# A minibinder against integration host factor subunit alpha

The target is bacterial integration host factor subunit alpha.

Target sequence: MAITKADIVQTVRQRLNLSKEESADVVESVFELIRSQLEGGEPVKISGFGNFTTRKKNPRKGRNPKTGEKAEISARRVVTFKASHIFLDRVNKGQG

Starting binder sequence: QLIFDENSKDLSKKQKEAMKVLTDLFVETLRKNGVKLIKGTIEIDPNVGESGFIIMLKVFDEFLKESNQ

Predicted starting complex, target first:
Amino acid sequence: MAITKADIVQTVRQRLNLSKEESADVVESVFELIRSQLEGGEPVKISGFGNFTTRKKNPRKGRNPKTGEKAEISARRVVTFKASHIFLDRVNKGQG
Amino acid sequence: QLIFDENSKDLSKKQKEAMKVLTDLFVETLRKNGVKLIKGTIEIDPNVGESGFIIMLKVFDEFLKESNQ
């Protein structure tokens, strides 16, 4: 089962008593902050949830499959998420 | 470094509150699905410029896969 963006916005609207527009705006701003930090290689720490960190993977030589030209596949970032103990405990509590 | 907590100066109060609501929703949804988290670490290889929402969904999906094994 998936959580949708609409589900998130509606939940924020209800629990924070915001307008639909205010809720959508704040949710989008949070997601944009996360995106921009991780794209820039900076970690994101979310209290009670977990930590996102990045690391570079080594660049390697490649070839453009459409043109055949040699190209360097640039260094890319992979994201590691580590759940906080608080988050793990909350999810697992009472489930045996 | 971006920190979502009560003392962050990088975030508005509404942003901090919204993130807390999102965290609560994730916990509640995982519990409703009977998920137990065994691993606390997930590695994601996102596309360049991929939205924060999609990154978080990939984390959520990995948690669901872990539970089903």

Every structure and binding effect described here is a computer prediction, not a measurement.

## The second strand and nearby hydrophobic contacts

The binder substitution I44V is predicted to be a neutral change. Position 44, in the binder's second strand, forms a backbone hydrogen bond with target V79. Valine keeps that bond and adds side-chain contact with V79. Both residues are β-branched and suit a strand, which may explain the tie. The starting sequence remains the working design.

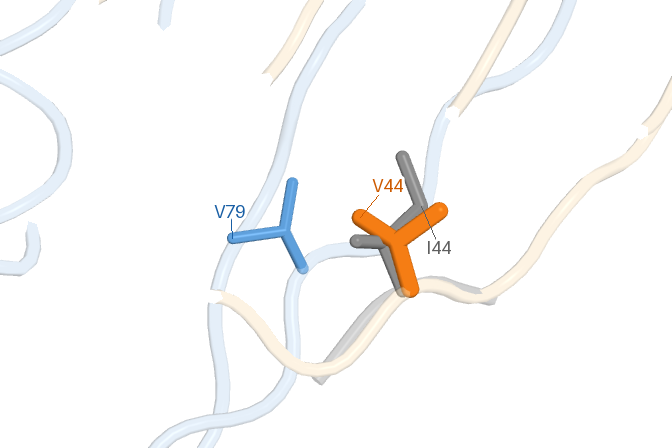
I44V beside target V79, with the old side chain in gray, the new one in orange and target residues in blue. The close-ups each come from a single predicted structure, whose polar contacts are dashed; the text counts only contacts that most of the models share.

The I55V/F63Y variant is modelled as neither stronger nor weaker than the working design. Both positions lie in the binder's second helix. The shorter V55 still reaches target L38 and F52, while Y63 keeps target F81 but loses F87. The pair is not retained.

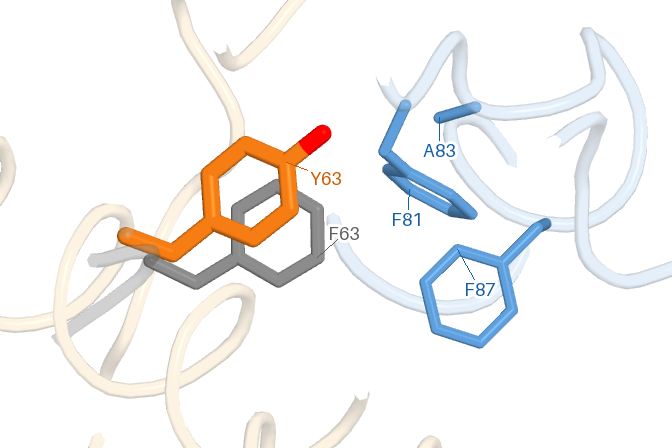
F63Y with target F81, A83 and F87.

Predicted affinity is also unaltered by F26H/E43R, which is set aside. In the binder's first helix, H26 meets target I3, F49 and F87, as phenylalanine does. In the second strand, R43 replaces a salt bridge to target R55 with a positive charge close to target R55 and K57. That should be unfavorable, although a new bridge from binder D24 to target R15 may compensate.

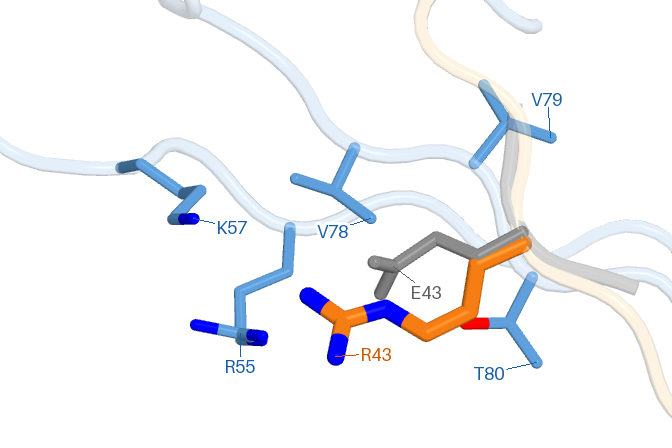
E43R with target R55, K57 and V78 to T80.

## The first helix and the loop that follows

M19R/L37F amounts to a neutral change in the prediction and is not kept. Binder R19 preserves methionine's contact with target I46 and adds a hydrogen bond to the backbone of target S47. In the loop, F37 gives up leucine's contacts with target F87, L88 and V91 and its backbone hydrogen bond to N92. Binder I38 moves against target F87 and L88, perhaps filling the vacancy.

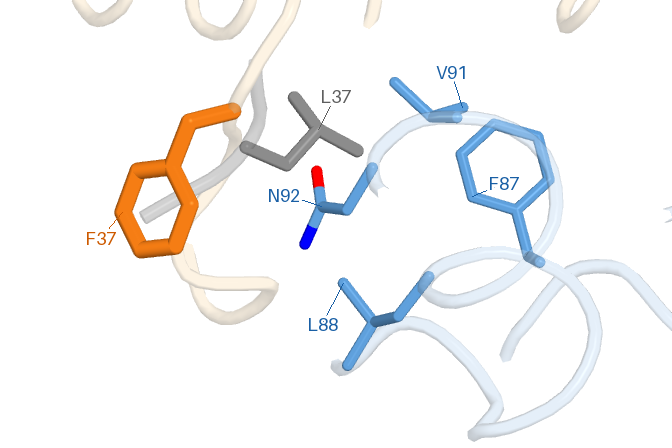
L37F with target F87, L88, V91 and N92.

The V21I/L22I variant is predicted to be the stronger binder and becomes the working design. In the first helix, binder position 21 still lies against target T11, V12, R15 and L16, and position 22 against target I8 and F31. With the same partners, the gain plausibly reflects fit: I21 adds a carbon, and I22 moves a branch point on a largely nonpolar surface. Neither substitution can be credited alone.

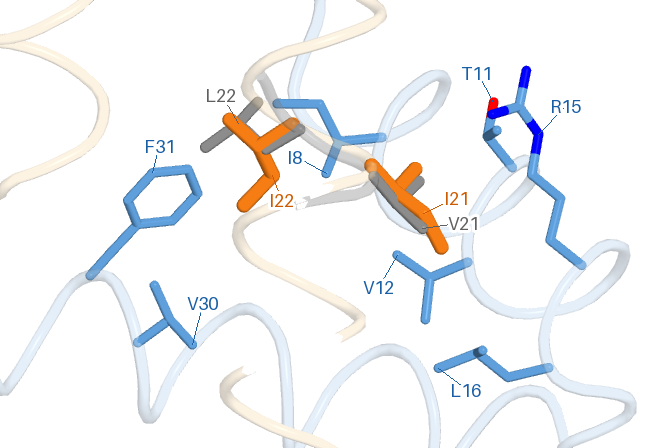
V21I/L22I with target I8, T11, V12, R15, L16, V30 and F31.

Computed affinity improves again with V27I/L37I, and both substitutions are carried forward. Binder I27 keeps valine's contacts with target F87, R90 and V91. Binder I37 keeps leucine's contacts with target F87, L88 and V91, along with the backbone bond to N92. The isoleucines may together fill this hydrophobic patch more snugly, though their separate contributions are unknown.

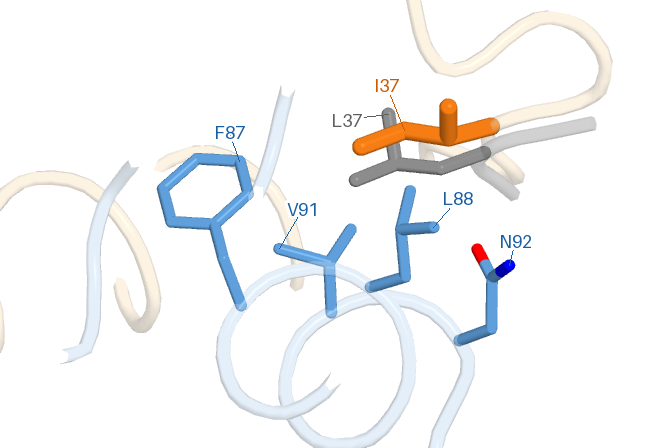
L37I with target F87, L88, V91 and N92.

## The strand's end and the polar rim

P46K is a predicted improvement and joins the working design. At the end of the binder's second strand, proline touches only target V79. Lysine also lies along target L38 and R77, forms a salt bridge with target E39 and makes a backbone hydrogen bond with R77. Proline has no amide hydrogen to donate, so replacing it probably lets the strand pairing extend.

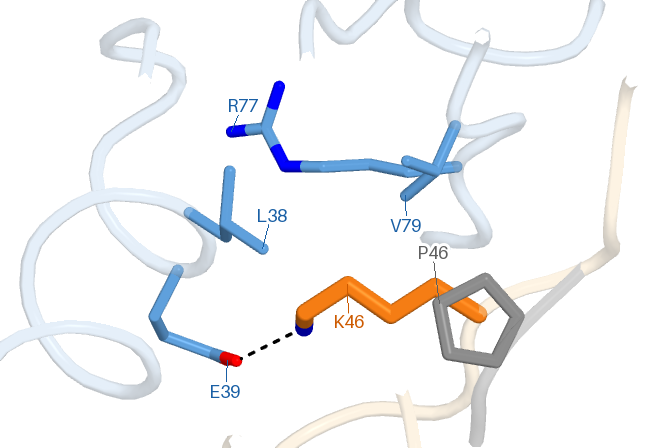
P46K with target L38, E39, R77 and V79.

The E50Q variant is computed to bind more weakly and is dropped. This binder loop residue only grazes target R35 and E39 as glutamate, and R35 as glutamine. Losing a negative charge near R35 may matter, and binder I42, I44 and K46 lose some side-chain contact with the target strand, but the slight contacts at position 50 offer no firm explanation.

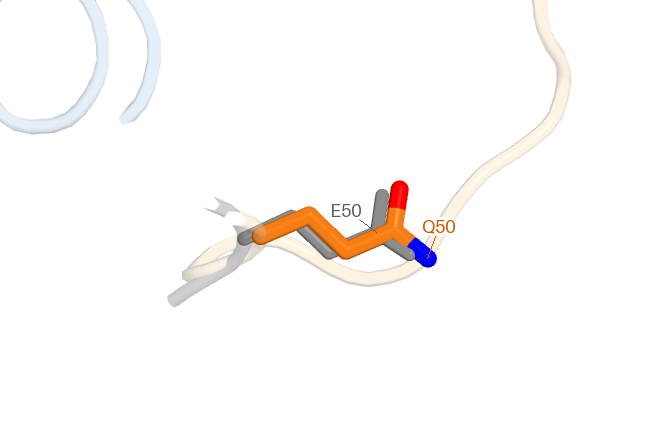
E50Q, with no target residue close enough to be drawn.

With D24E/L64E, predicted affinity is unaltered, and the working design stands. The longer acid at binder position 24 trades a salt bridge with target R90 for one with target R15, apparently an even exchange. Binder position 64, in the second helix, merely brushes target M1 with either side chain.

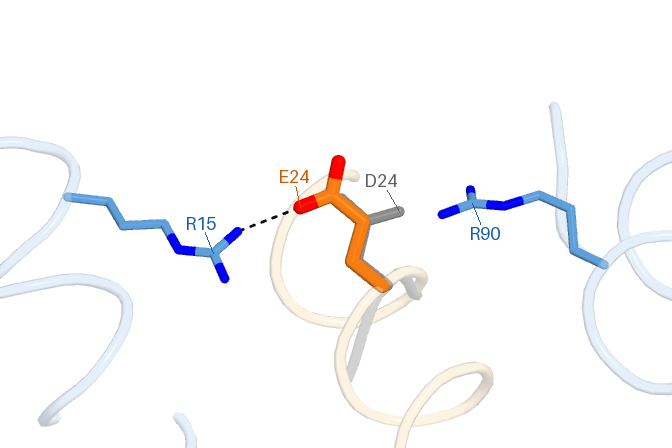
D24E with target R15 and R90.

## The second helix and the loops

M56L/F63L is modelled as a neutral change and is not adopted. Binder L56 keeps methionine's contact with target F49 and adds F52, while binder L63 holds target F87 but lets go of F81. Both remain hydrophobic, which seems sufficient against these aromatic rings.

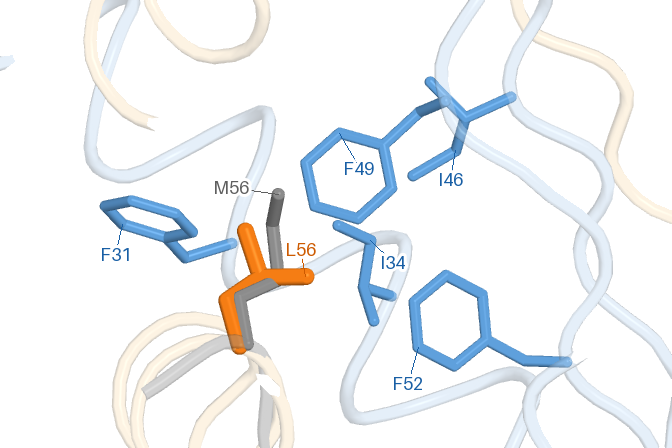
M56L with target F31, I34, I46, F49 and F52.

The F53Q variant is the weaker binder in the prediction, so phenylalanine stays. In the second helix, binder F53 spans target T4, K5, I8 and F31, whereas glutamine reaches only K5 and F31. A flexible polar amide is probably a poor replacement for a broad ring covering the nonpolar I8 and F31.

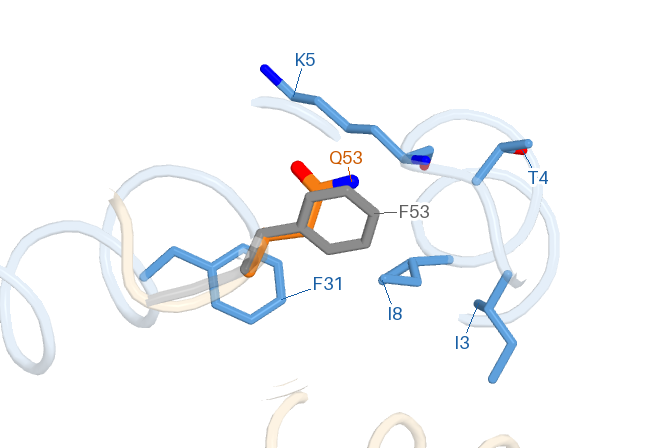
F53Q with target I3, T4, K5, I8 and F31.

Predicted affinity is severely compromised by S51W, which is discarded. Serine in this binder loop scarcely meets target R35, while tryptophan presses against target R35, L38, R77 and V79. Meanwhile, binder K46 loses target L38, and binder I44 loses side-chain contact with V79. The indole appears to intrude on space the second strand already uses, so added contact need not mean a better fit.

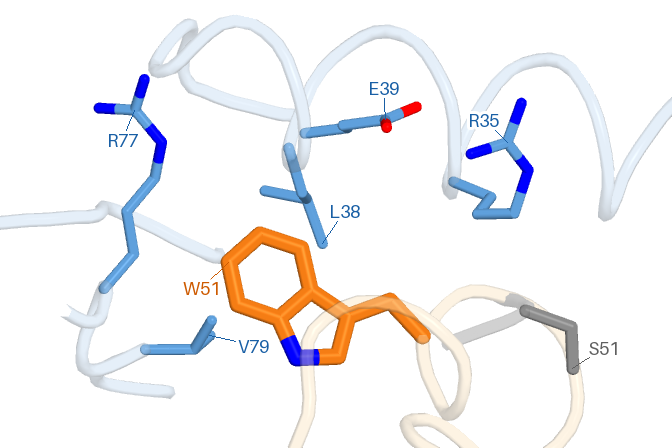
S51W with target R35, L38, E39, R77 and V79.

D5H/I37T is a predicted setback and is left behind. Binder H5, just after the first strand, makes fuller contact with target S47 than aspartate does. Binder T37 keeps the backbone bond to target N92 but loses F87, L88 and V91. Threonine may leave that patch uncovered, with no neighbor stepping in as I38 does in the L37F-containing variant, though H5 could share responsibility.

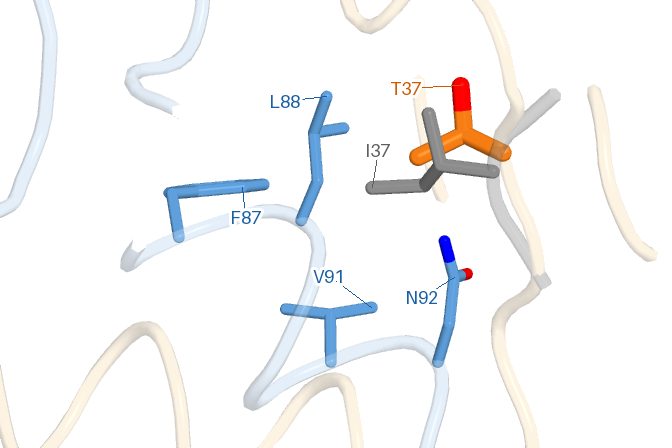
I37T with target F87, L88, V91 and N92.

Made alone, F63L gives a variant expected to bind neither more nor less strongly, and F63 is retained. Leucine again keeps target F87 and loses F81. Since the earlier tyrosine keeps the opposite partner, binder position 63 apparently need not touch both rings.

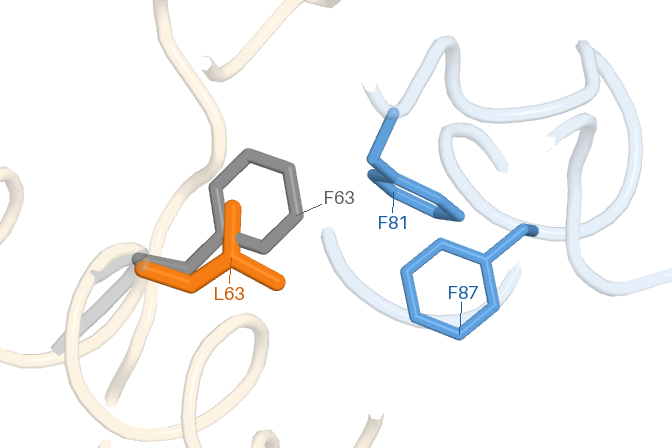
F63L with target F81 and F87.

## Salt bridges and surrounding side chains

Computed affinity is unaltered by I27E/K46E, and the pair is not taken up. Binder E27 loses target F49 but gains a salt bridge with target R90, while binder D24 and E28 lose theirs. Binder E46 gives up target L38 and exchanges the bridge to E39 for one to R77, keeping its backbone bond. That shared bond may matter more at position 46 than the sign of the charge, although E27 could mask a difference.

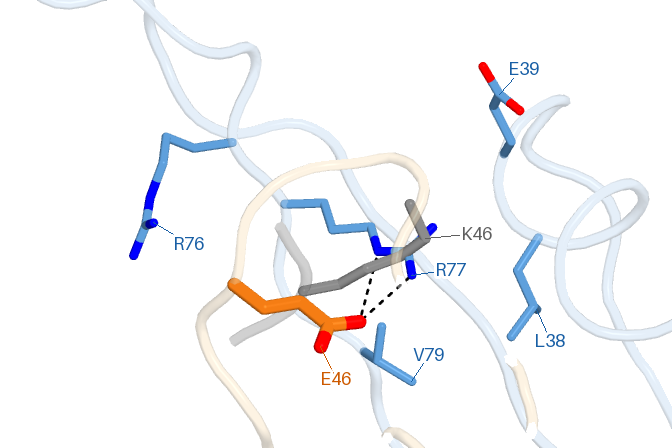
K46E with target L38, E39, R76, R77 and V79.

T41L/F60R registers as neutral in the prediction and is passed over. In the second strand, binder L41 rests against target K82, which threonine only skims. Binder R60 largely loses phenylalanine's contact with target I3. The effects may cancel, or both may be small.

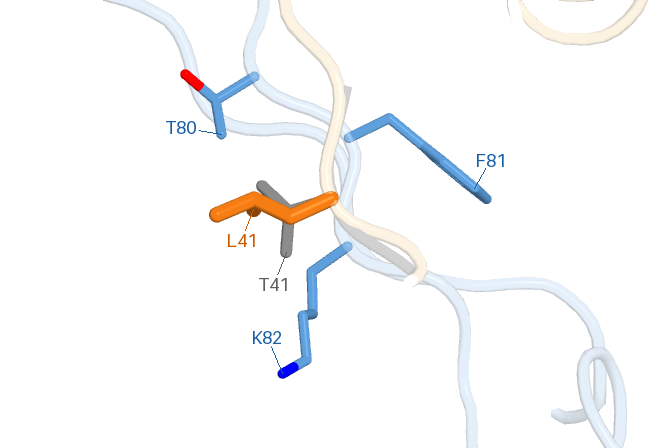
T41L with target T80, F81 and K82.

The E28D variant is modelled as an equal of the working design, which stays as it is. The shorter acid in the binder's first helix still forms the salt bridge with target R90, so the flexible arginine seems to accept either length.

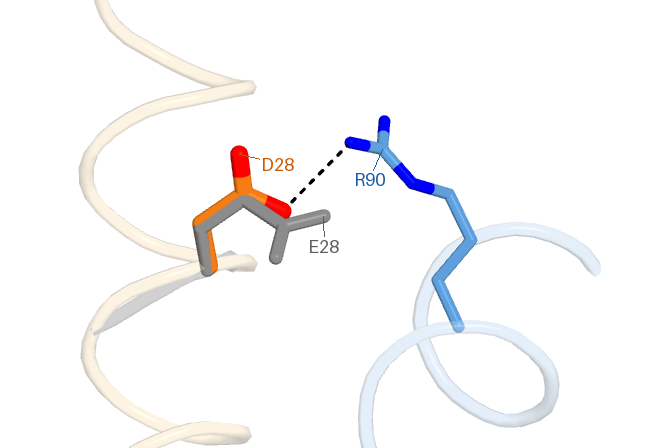
E28D with target R90.

E43Y likewise leaves predicted affinity unaltered and is not kept. Binder Y43 gives up the salt bridge with target R55 and the contact with V78, lying against target T80 instead. Together with the arginine variant, this suggests that the bridge is dispensable.

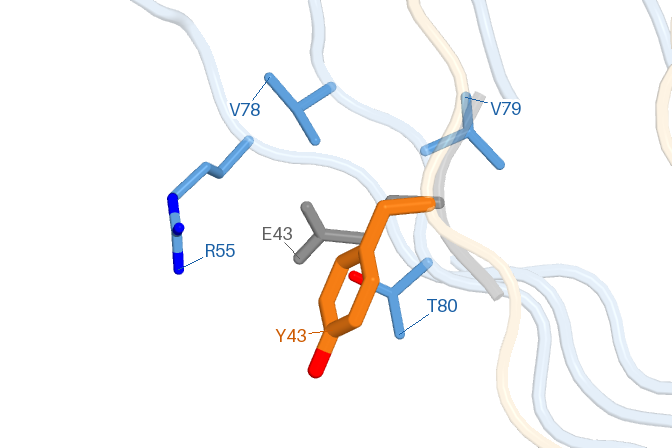
E43Y with target R55, V78, V79 and T80.

F26I/M56W is a large predicted setback and is rejected. Binder I26 keeps target F49 and trades I3 for F87. Binder W56 spreads from target F49 to I3, I8 and F31, a surface already covered by binder I22, L25 and F53. Crowding by the indole or loss of the ring at position 26 could be responsible, as the earlier neutral variants keep a ring at 26 and a modest size at 56.

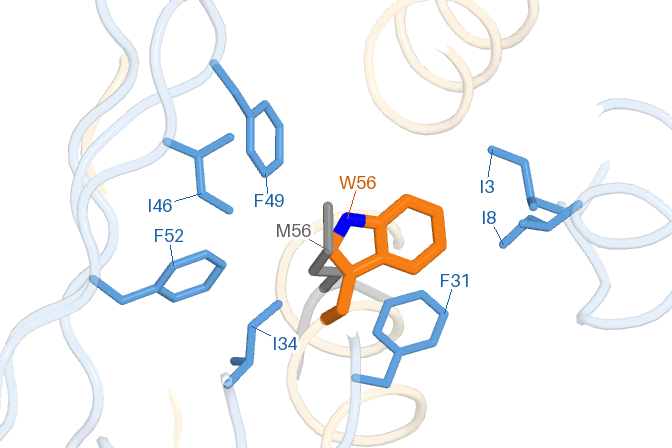
M56W with target I3, I8, F31, I34, I46, F49 and F52.

## The whole interface

The best design carries V21I/L22I/V27I/L37I/P46K. It is predicted to bind far better than the starting design, and its interface is modelled with confidence.

Final binder sequence: QLIFDENSKDLSKKQKEAMKIITDLFIETLRKNGVKIIKGTIEIDKNVGESGFIIMLKVFDEFLKESNQ

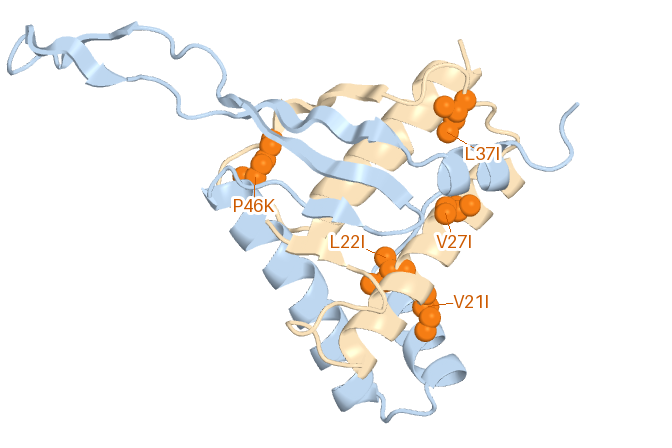
The final complex, with the target in pale blue, the binder in pale orange and side chains that differ from the start as orange spheres.

The predictions favor a binder that pairs with the target's strands and covers its nonpolar surfaces with well-fitted side chains. Binder L2 and F4, never varied here, pair with target P43, K45 and S47, while binder positions 40, 42, 44 and 46 pair with target A83, F81, V79 and R77. Position 46 does better with a residue able to donate a backbone hydrogen bond, and both lysine and glutamate find a charged partner there.

Isoleucines are favored as pairs at binder positions 21 and 22, against target I8, V12, L16 and F31, and at 27 and 37, against target F87, L88 and V91. Position 53 prefers phenylalanine to glutamine. Binder positions 24, 28, 43 and 63 appear forgiving, and rearranging salt bridges brings no predicted gain.

The models argue against tryptophan at binder position 51, removing the charge at 50, and the combinations D5H/I37T and F26I/M56W. On this target, they favor modest adjustments of hydrophobic shape and extended backbone pairing over added bulk.